Mutating a nanobody against a Chlorobiaceae DUF4136 protein

The target is a DUF4136 domain-containing protein from Chlorobiaceae.

Target sequence: MPGGWTTFRSLSDSDQAVFREATSQLLGVKYEPLLVRTQVVAGMNYEYYCLAKVVAPKSTWYPVLVQIFKPLQGKAVVKQIIR

Starting nanobody, numbered sequentially along the chain: QVQLVETGGGLVQTGGSLRLSCKASGRTSSIFAMGWFRQAPGKERDFVAKIYTKFDVTTYADSVKGRFTISRDNASNMVYLLMNNLKPEDTAVYYCAAEDKDGVSRDDKDRQNYWGQGTQVTVSS

Modelled complex:
């Protein structure tokens, strides 16, 4: 059974790095991660509470959850973005 | 542009409970978080709890975890702080706060805080 989810907390430097690694190829939306929680699996699941903004005139910020999986070996990947 | 009004403060015995309420009014559509801070006499204002819009994500100061619960009524723009097992060190003026993004674009400051006038909580020993 996977471990339980932690509570949400501020991002550490490593949390920032995982977020950047997984989201670096996404275009058209700017994400500002504000909080993160984690779950130990074979690797690590991350869930980031973010404000997101479409890169366009007159766009506004909106909240999303960005779910990322970091495997024991390999690059972190975005699994889902929930609006 | 946003006004915050706290209610529910008062005098309570050690071990007792209170529920604070905060009503947000005005231009509330860009508020992304609301929360509570507190200030005891002669001390700095300290974070207590915060709730973020959508998904009901919450954060707490370590000193109140397990005793205080922050919640939100989606329909009424109300935020509540349920305070259980109160201690004399919880005595303070409690302020409601709201955080806004995208109502005011300036320079490198794209967040804005609004504050209520505060409500007194006194916990007698």
């Amino acid at each position: 059974m996977p471990g339980g989810w932690t509570t949400f907390r501020s991002l550490s430097d490593s949390d920032q790095a995982v977020f950047r690694e997984a989201t670096s190829q996404l275009l058209g939306v700017k994400y500002e991660p504000l909080l993160v929680r984690t779950q130990v699996v074979a690797g690590m699941n991350y869930e980031y509470y973010c404000l997101a903004k479409v890169v366009a005139p007159k766009s506004t910020w909106y909240p999303v959850l960005v779910q990322i999986f970091k495997p024991l070996q390999g690059k972190a990947v975005v699994k889902q973005i929930i609006r | 542009q946003v006004q915050l009004v706290e209610t529910g403060g008062g005098l309570v015995q050690t071990g007792g409970s209170l529920r604070l309420s905060c009503k947000a009014s005005g231009r509330t559509s860009s508020i992304f978080a609301m929360g509570w801070f507190r200030q005891a006499p002669g001390k700095e204002r300290d974070f207590v709890a915060k709730i973020y819009t959508k998904f009901d994500v919450t954060t707490y100061a370590d000193s109140v975890k397990g005793r205080f619960t922050i919640s939100r009524d989606n329909a009424s723009n109300m935020v509540y702080l349920l305070m259980n097992n109160l201690k004399p060190e919880d005595t303070a003026v409690y302020y409601c706060a709201a955080e806004d993004k995208d109502g005011v674009s300036r320079d490198d400051k794209d967040r804005q805080n609004y504050w209520g006038q505060g409500t007194q909580v006194t916990v007698s020993s």

All structures and binding effects here are computed predictions, so none should be taken as an experimental result.

If you make K54I/V57A in the starting nanobody, predicted binding drops sharply. In the parent, CDR2 residue K54 lies against target P63 and hydrogen bonds to the backbone of target R83, while V57 rests on target F8 and Y49. Isoleucine cannot make a side-chain hydrogen bond and alanine offers less surface, but the variant has no reliable modelled pose, and neither mutation can be blamed individually.

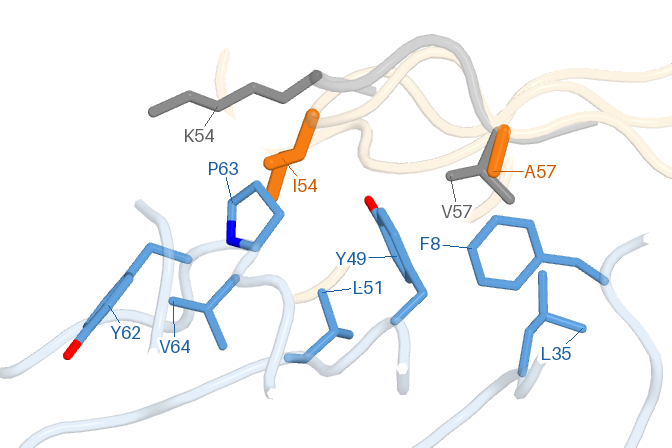
K54I/V57A laid onto the parent's pose near target F8, Y49 and P63, with old side chains gray, new ones orange and target residues blue. In every panel, a dashed line is a polar contact in that particular model; the text follows the consensus of the predictions, so the two can differ.

K54W on its own probably makes a worse binder. The tryptophan keeps the contact with target P63 and leans on target R83, but the hydrogen bond to that residue's backbone is gone. A rigid ring seems a poor substitute for a flexible, polar side chain here, so the starting design remains the parent.

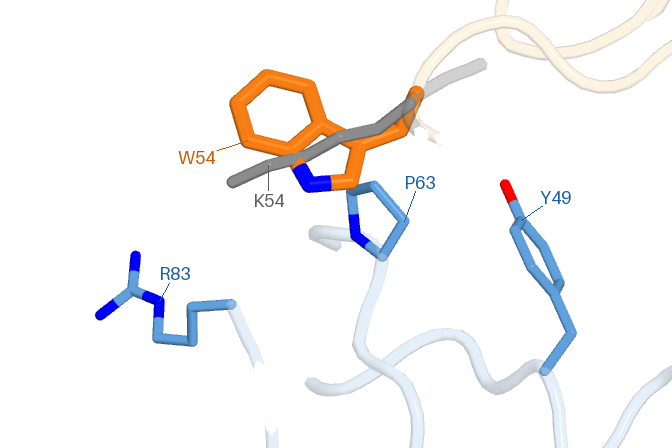
K54W with target Y49, P63 and R83.

Compared with the parent, D102V shows a predicted loss of affinity. This CDR3 aspartate has no consistent contact with the target, and the valine only grazes target T60 and W61 as the pose shifts. The contacts do not really explain the loss, though the aspartate may help shape the loop.

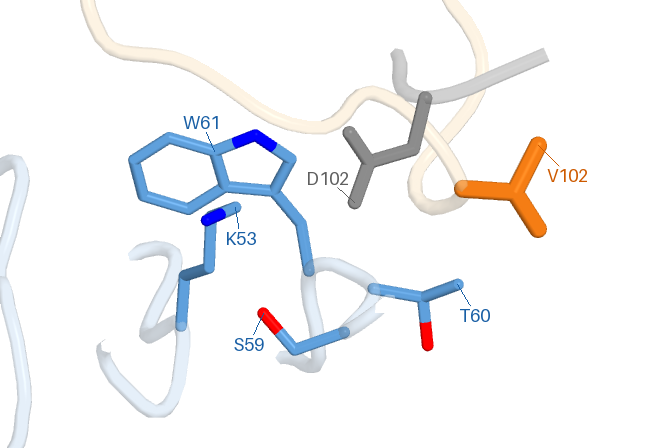
D102V with target S59, T60 and W61.

For K101T, next door in CDR3, the predicted verdict is favorable. Lysine and threonine both sit against target W61, so the gain comes without a new partner. One possible reading is that a shorter, uncharged side chain settles against the indole ring at less cost than a long, charged one. K101T is carried forward.

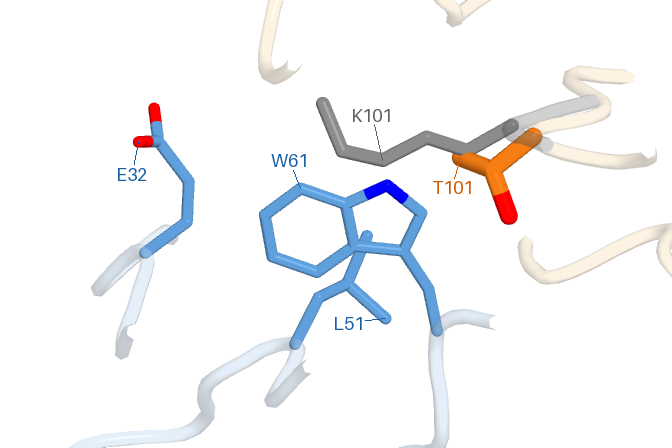
K101T with target E32, L51 and W61.

Binding after V104F/R106E is predicted to be stronger. Neither of the original CDR3 residues holds a steady contact. Now F104 nestles among target E32, L34, L51 and W61, a largely hydrophobic patch that should suit an aromatic ring. E106 forms a salt bridge with target K30 and touches target W61 and E32, despite sharing the latter's negative charge.

The effects also spread. Binder K109 gains a salt bridge with target E32 and a contact with target L34, while CDR2 loses the hydrogen bonds from the T53 backbone to target Y49 and from K54 to the target R83 backbone. The credit belongs to the pair, and both mutations join K101T in the parent.

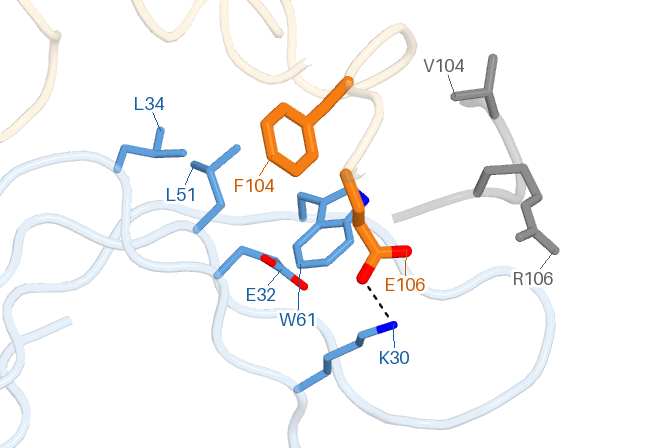
V104F/R106E with target K30, E32, L34, L51 and W61, the old binder laid onto the new pose.

V57W brings a large predicted loss in complex formation. The valine touches target F8 and Y49, and the tryptophan extends this to target L35, E47, Y48 and L65. Meanwhile binder F32 loses target L34 and binder F55 loses target P63. The ring is probably too bulky for this spot, making its extra contacts at the expense of the fit elsewhere.

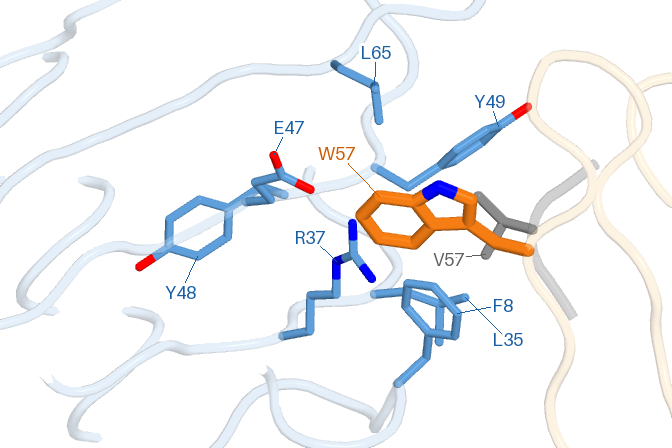
V57W with target F8, L35, E47, Y48, Y49 and L65.

Make T101I and modelled binding stays about where it is. Isoleucine keeps target W61 and also reaches target L51 and P63, but the pose shifts. Binder K54 and F55 both leave target P63, picking up target Y49 and F8 respectively, while binder Y52 loses target Y49 and V57 gains target R9. The gains and losses appear to cancel, and threonine stays.

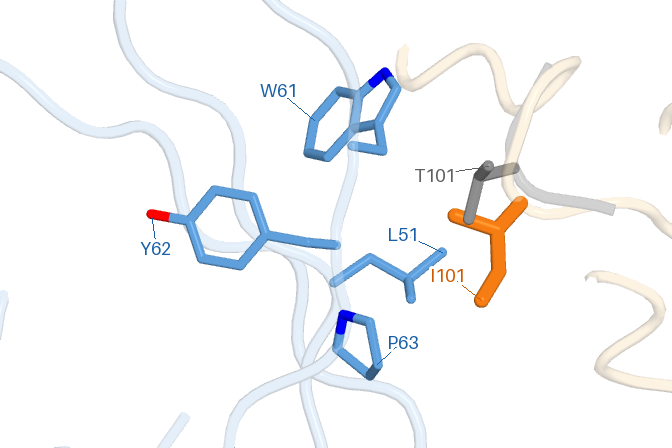
T101I with target L51, W61 and P63.

V57L is probably a neutral change. Leucine rests on target F8 and Y49 just as valine does, although binder F55 loses target I82 and binder T59 loses target F8. The position seems to accept a slightly larger aliphatic side chain without profiting from it. The parent keeps its valine.

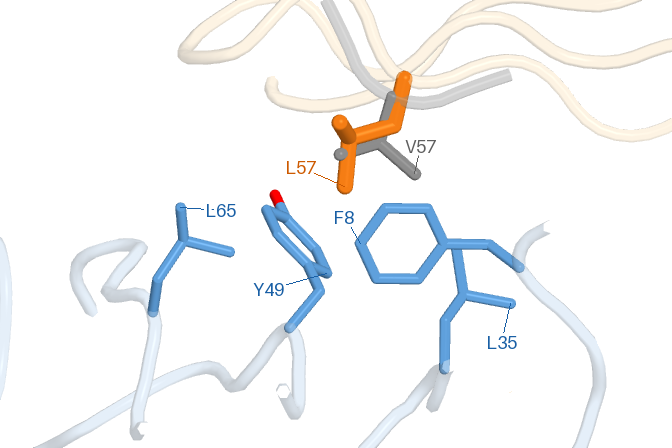
V57L with target F8, L35, Y49 and L65.

Relative to the parent, the binder carrying F32L in CDR1 has lower predicted affinity. Phenylalanine touches target L34 and L51, whereas leucine reaches only L51. The pose shifts too, with much the same CDR2 rearrangement as in T101I, including binder K54 and F55 coming off target P63. A flat ring may hold this side of the nanobody in place better than a branched chain does.

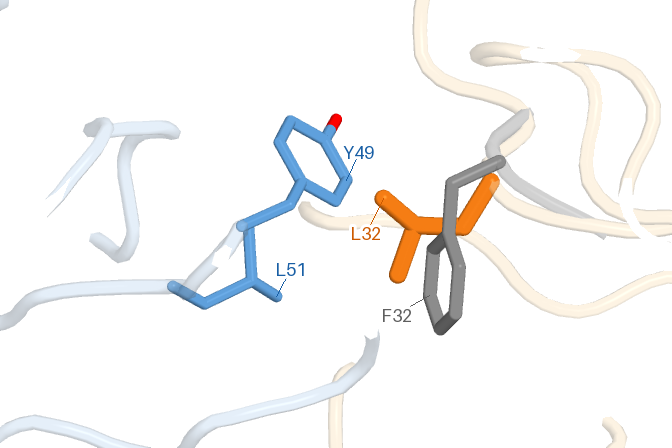
F32L with target Y49 and L51, the old binder laid onto the new pose.

Looking at Y52V in CDR2, the prediction is strongly unfavorable. Tyrosine lies against target L35 and Y49, and valine keeps only L35. The nanobody shifts, with binder K54 losing target P63 and binder F55 losing target P63 and V64. New contacts from binder K54, F55 and V57 to target Y49, F8 and L35, respectively, do not make up for it. The likely trouble is that valine leaves position 52 with no hold on target Y49.

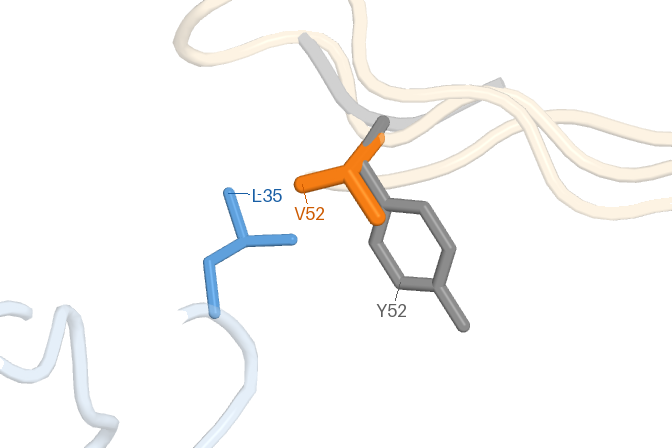
Y52V with target L35, the old binder laid onto the new pose.

With K54E, expected binding is about the same. Glutamate lies against target P63 as lysine does, and this parent already lacks the hydrogen bond to target R83. Since reversing the charge matters so little, the useful part is probably the flexible stalk the two residues share, which would also fit the poor showing of tryptophan. K54 is retained.

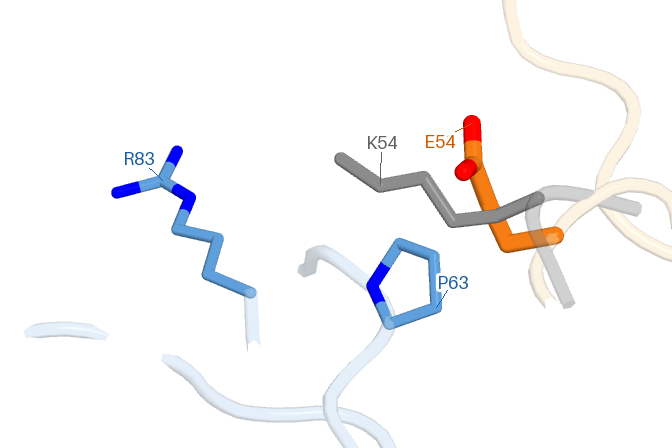
K54E with target P63 and R83.

The modelled consequence of T53K/F104Y is a large loss of binding. In CDR2, T53 just brushes target Y49, and the lysine finds no steady partner. In CDR3, the tyrosine keeps target L51 and W61 but gives up the phenylalanine's contacts with target E32 and L34. The added hydroxyl may fit this patch badly, or the lysine may disturb CDR2, and this variant cannot separate the two.

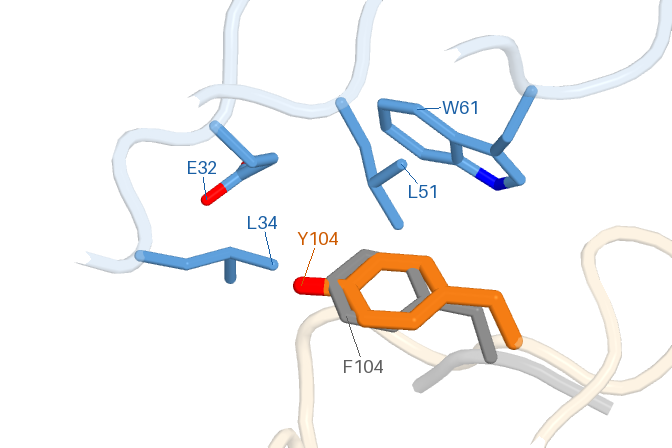
F104Y with target E32, L34, L51 and W61.

If you introduce E106V, predicted binding goes down. Valine still touches target E32 and W61 but cannot form the salt bridge with target K30. Other contacts go as well: binder F55 with target P63, T59 with target F8, and K109 with target L34. The missing charge pair is one candidate cause, but the wider losses could mean that a beta-branched residue sits awkwardly in this loop.

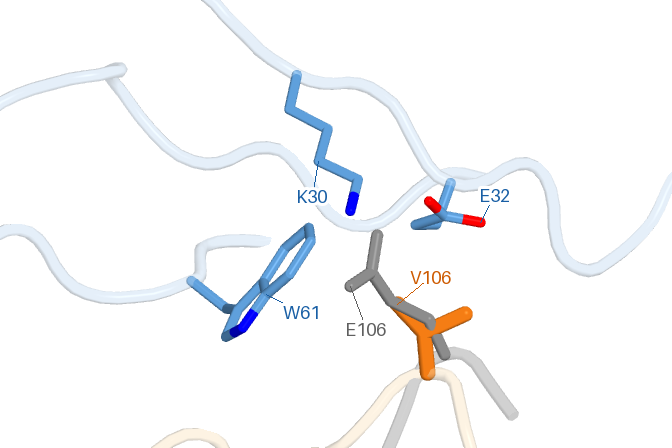
E106V with target K30, E32 and W61.

Y52D likely makes a better binder. Aspartate gives up the tyrosine's contact with target L35, but it stays against target Y49 and adds a hydrogen bond to it, as a carboxylate can readily do with a phenol hydroxyl. Binder F32 loses target L34 along the way. Taken with Y52V, this suggests that engaging target Y49 matters more here than size or hydrophobicity. Y52D goes into the parent.

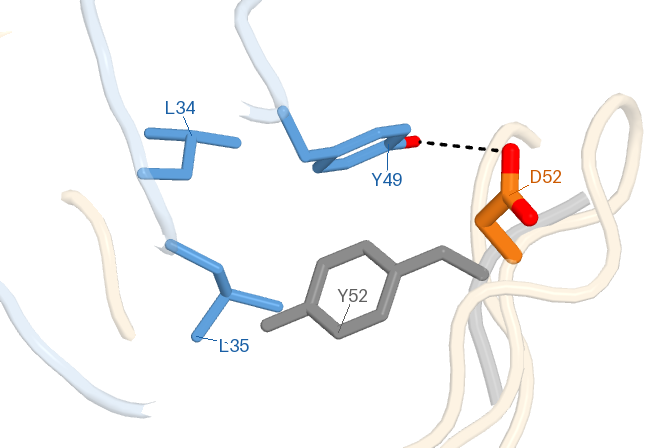
Y52D with target L34, L35 and Y49.

Against this parent, V57Y shows a steep fall in predicted affinity. Tyrosine touches the same target F8 and Y49 as valine. Binder F55 loses target I82, but F32 regains target L34, and K109 adds packing on target E32 and a hydrogen bond to the target P33 backbone. Those changes do not explain so large a drop. Still, with tryptophan faring badly and leucine tolerated, position 57 seems ill suited to large aromatics.

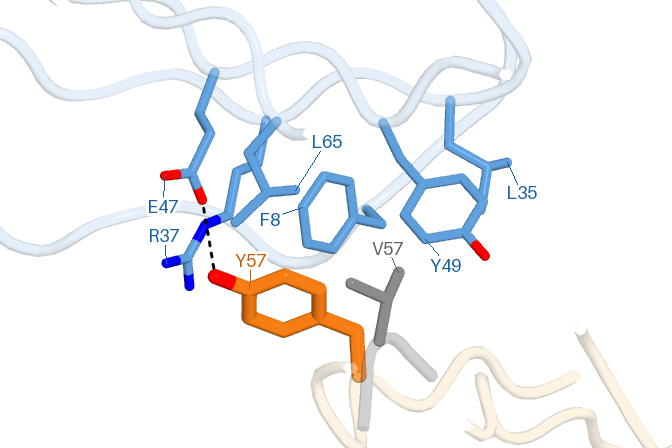
V57Y with target F8, L35, Y49 and L65.

The computed verdict on E106A is neutral. Alanine touches only target E32, giving up target W61 and the salt bridge with target K30, but also removing a negative charge from beside E32. Those effects may offset each other. The salt bridge therefore looks dispensable, and the loss with E106V more likely reflects valine's shape, although the parents differ at position 52. E106 stays.

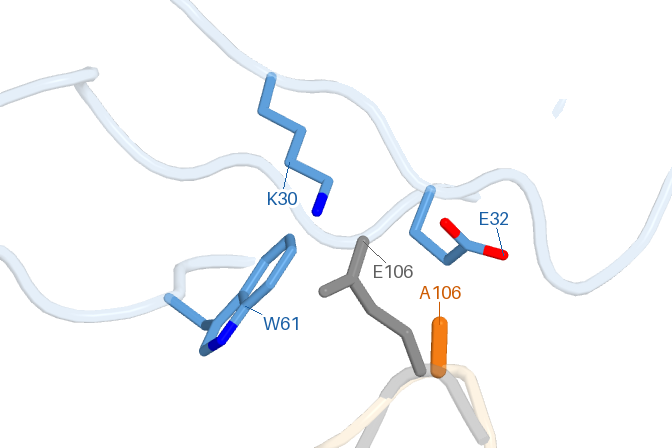
E106A with target K30, E32 and W61.

Binding after F32H is predicted to be essentially unchanged. Histidine keeps the contact with target L51 and hydrogen bonds to target Y49, with both a side-chain and a backbone interaction. In exchange, binder D52 loses its own hydrogen bond to that tyrosine and binder K54 leaves target P63. This looks like an even trade, and it fits the idea that position 32 prefers a ring. The parent keeps F32.

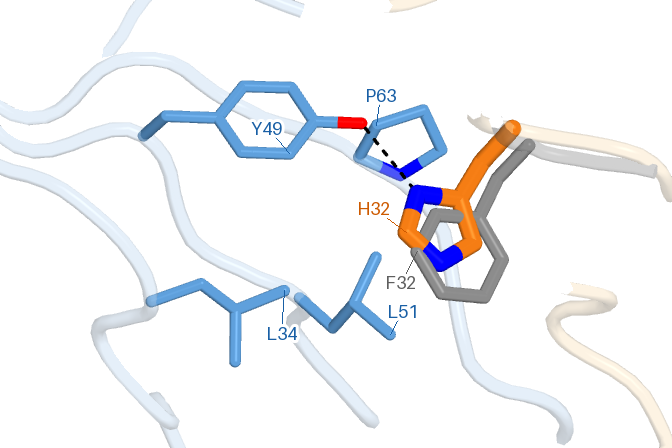
F32H with target L34, Y49, L51 and P63.

The best design overall is the starting nanobody with Y52D/K101T/V104F/R106E. It is predicted to bind far better than the start, and its interface is modelled with confidence.

Final sequence: QVQLVETGGGLVQTGGSLRLSCKASGRTSSIFAMGWFRQAPGKERDFVAKIDTKFDVTTYADSVKGRFTISRDNASNMVYLLMNNLKPEDTAVYYCAAEDTDGFSEDDKDRQNYWGQGTQVTVSS

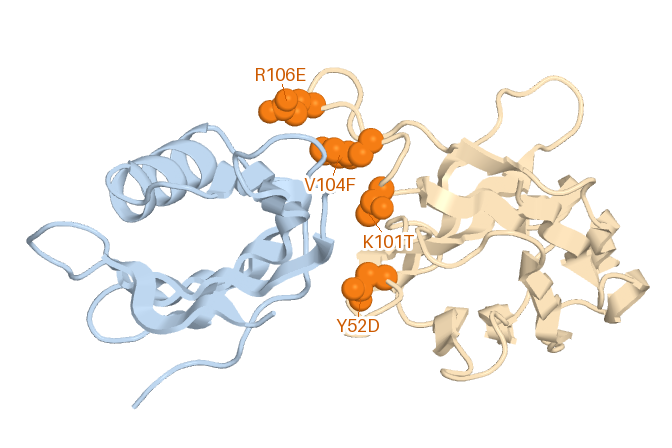
The whole final complex, with the target pale blue, the binder pale orange and the side chains that differ from the start as orange spheres.

The predictions favor a binder that covers two neighboring patches, mostly on the target's strands. CDR2 takes the one around target Y49. Binder F55, never mutated here, spreads over target Y49, P63, V64, L65 and I82, while T59 rests on target F8 and L35. Position 52 does best with an aspartate that hydrogen bonds to target Y49. Position 57 favors a modest aliphatic residue, valine or leucine, against target F8 and Y49, and position 54 takes a flexible side chain of either charge beside target P63.

CDR3 takes the patch around target L34, L51 and W61. The favored arrangement has phenylalanine at binder position 104, though its contribution was never isolated, threonine or isoleucine at 101, and K109 paired with target E32. Position 106 does equally well with glutamate or alanine. From CDR1, a ring at position 32, phenylalanine or histidine, lies against target L51.

The predictions argue against large aromatics at binder position 57, tryptophan at 54, leucine at 32, and valine at 52, 102 or 106. K54I/V57A and T53K/F104Y are both strongly disfavored as pairs. Extra contacts alone are a poor guide on this target, since a side chain that reaches further can cost its neighbors their hold.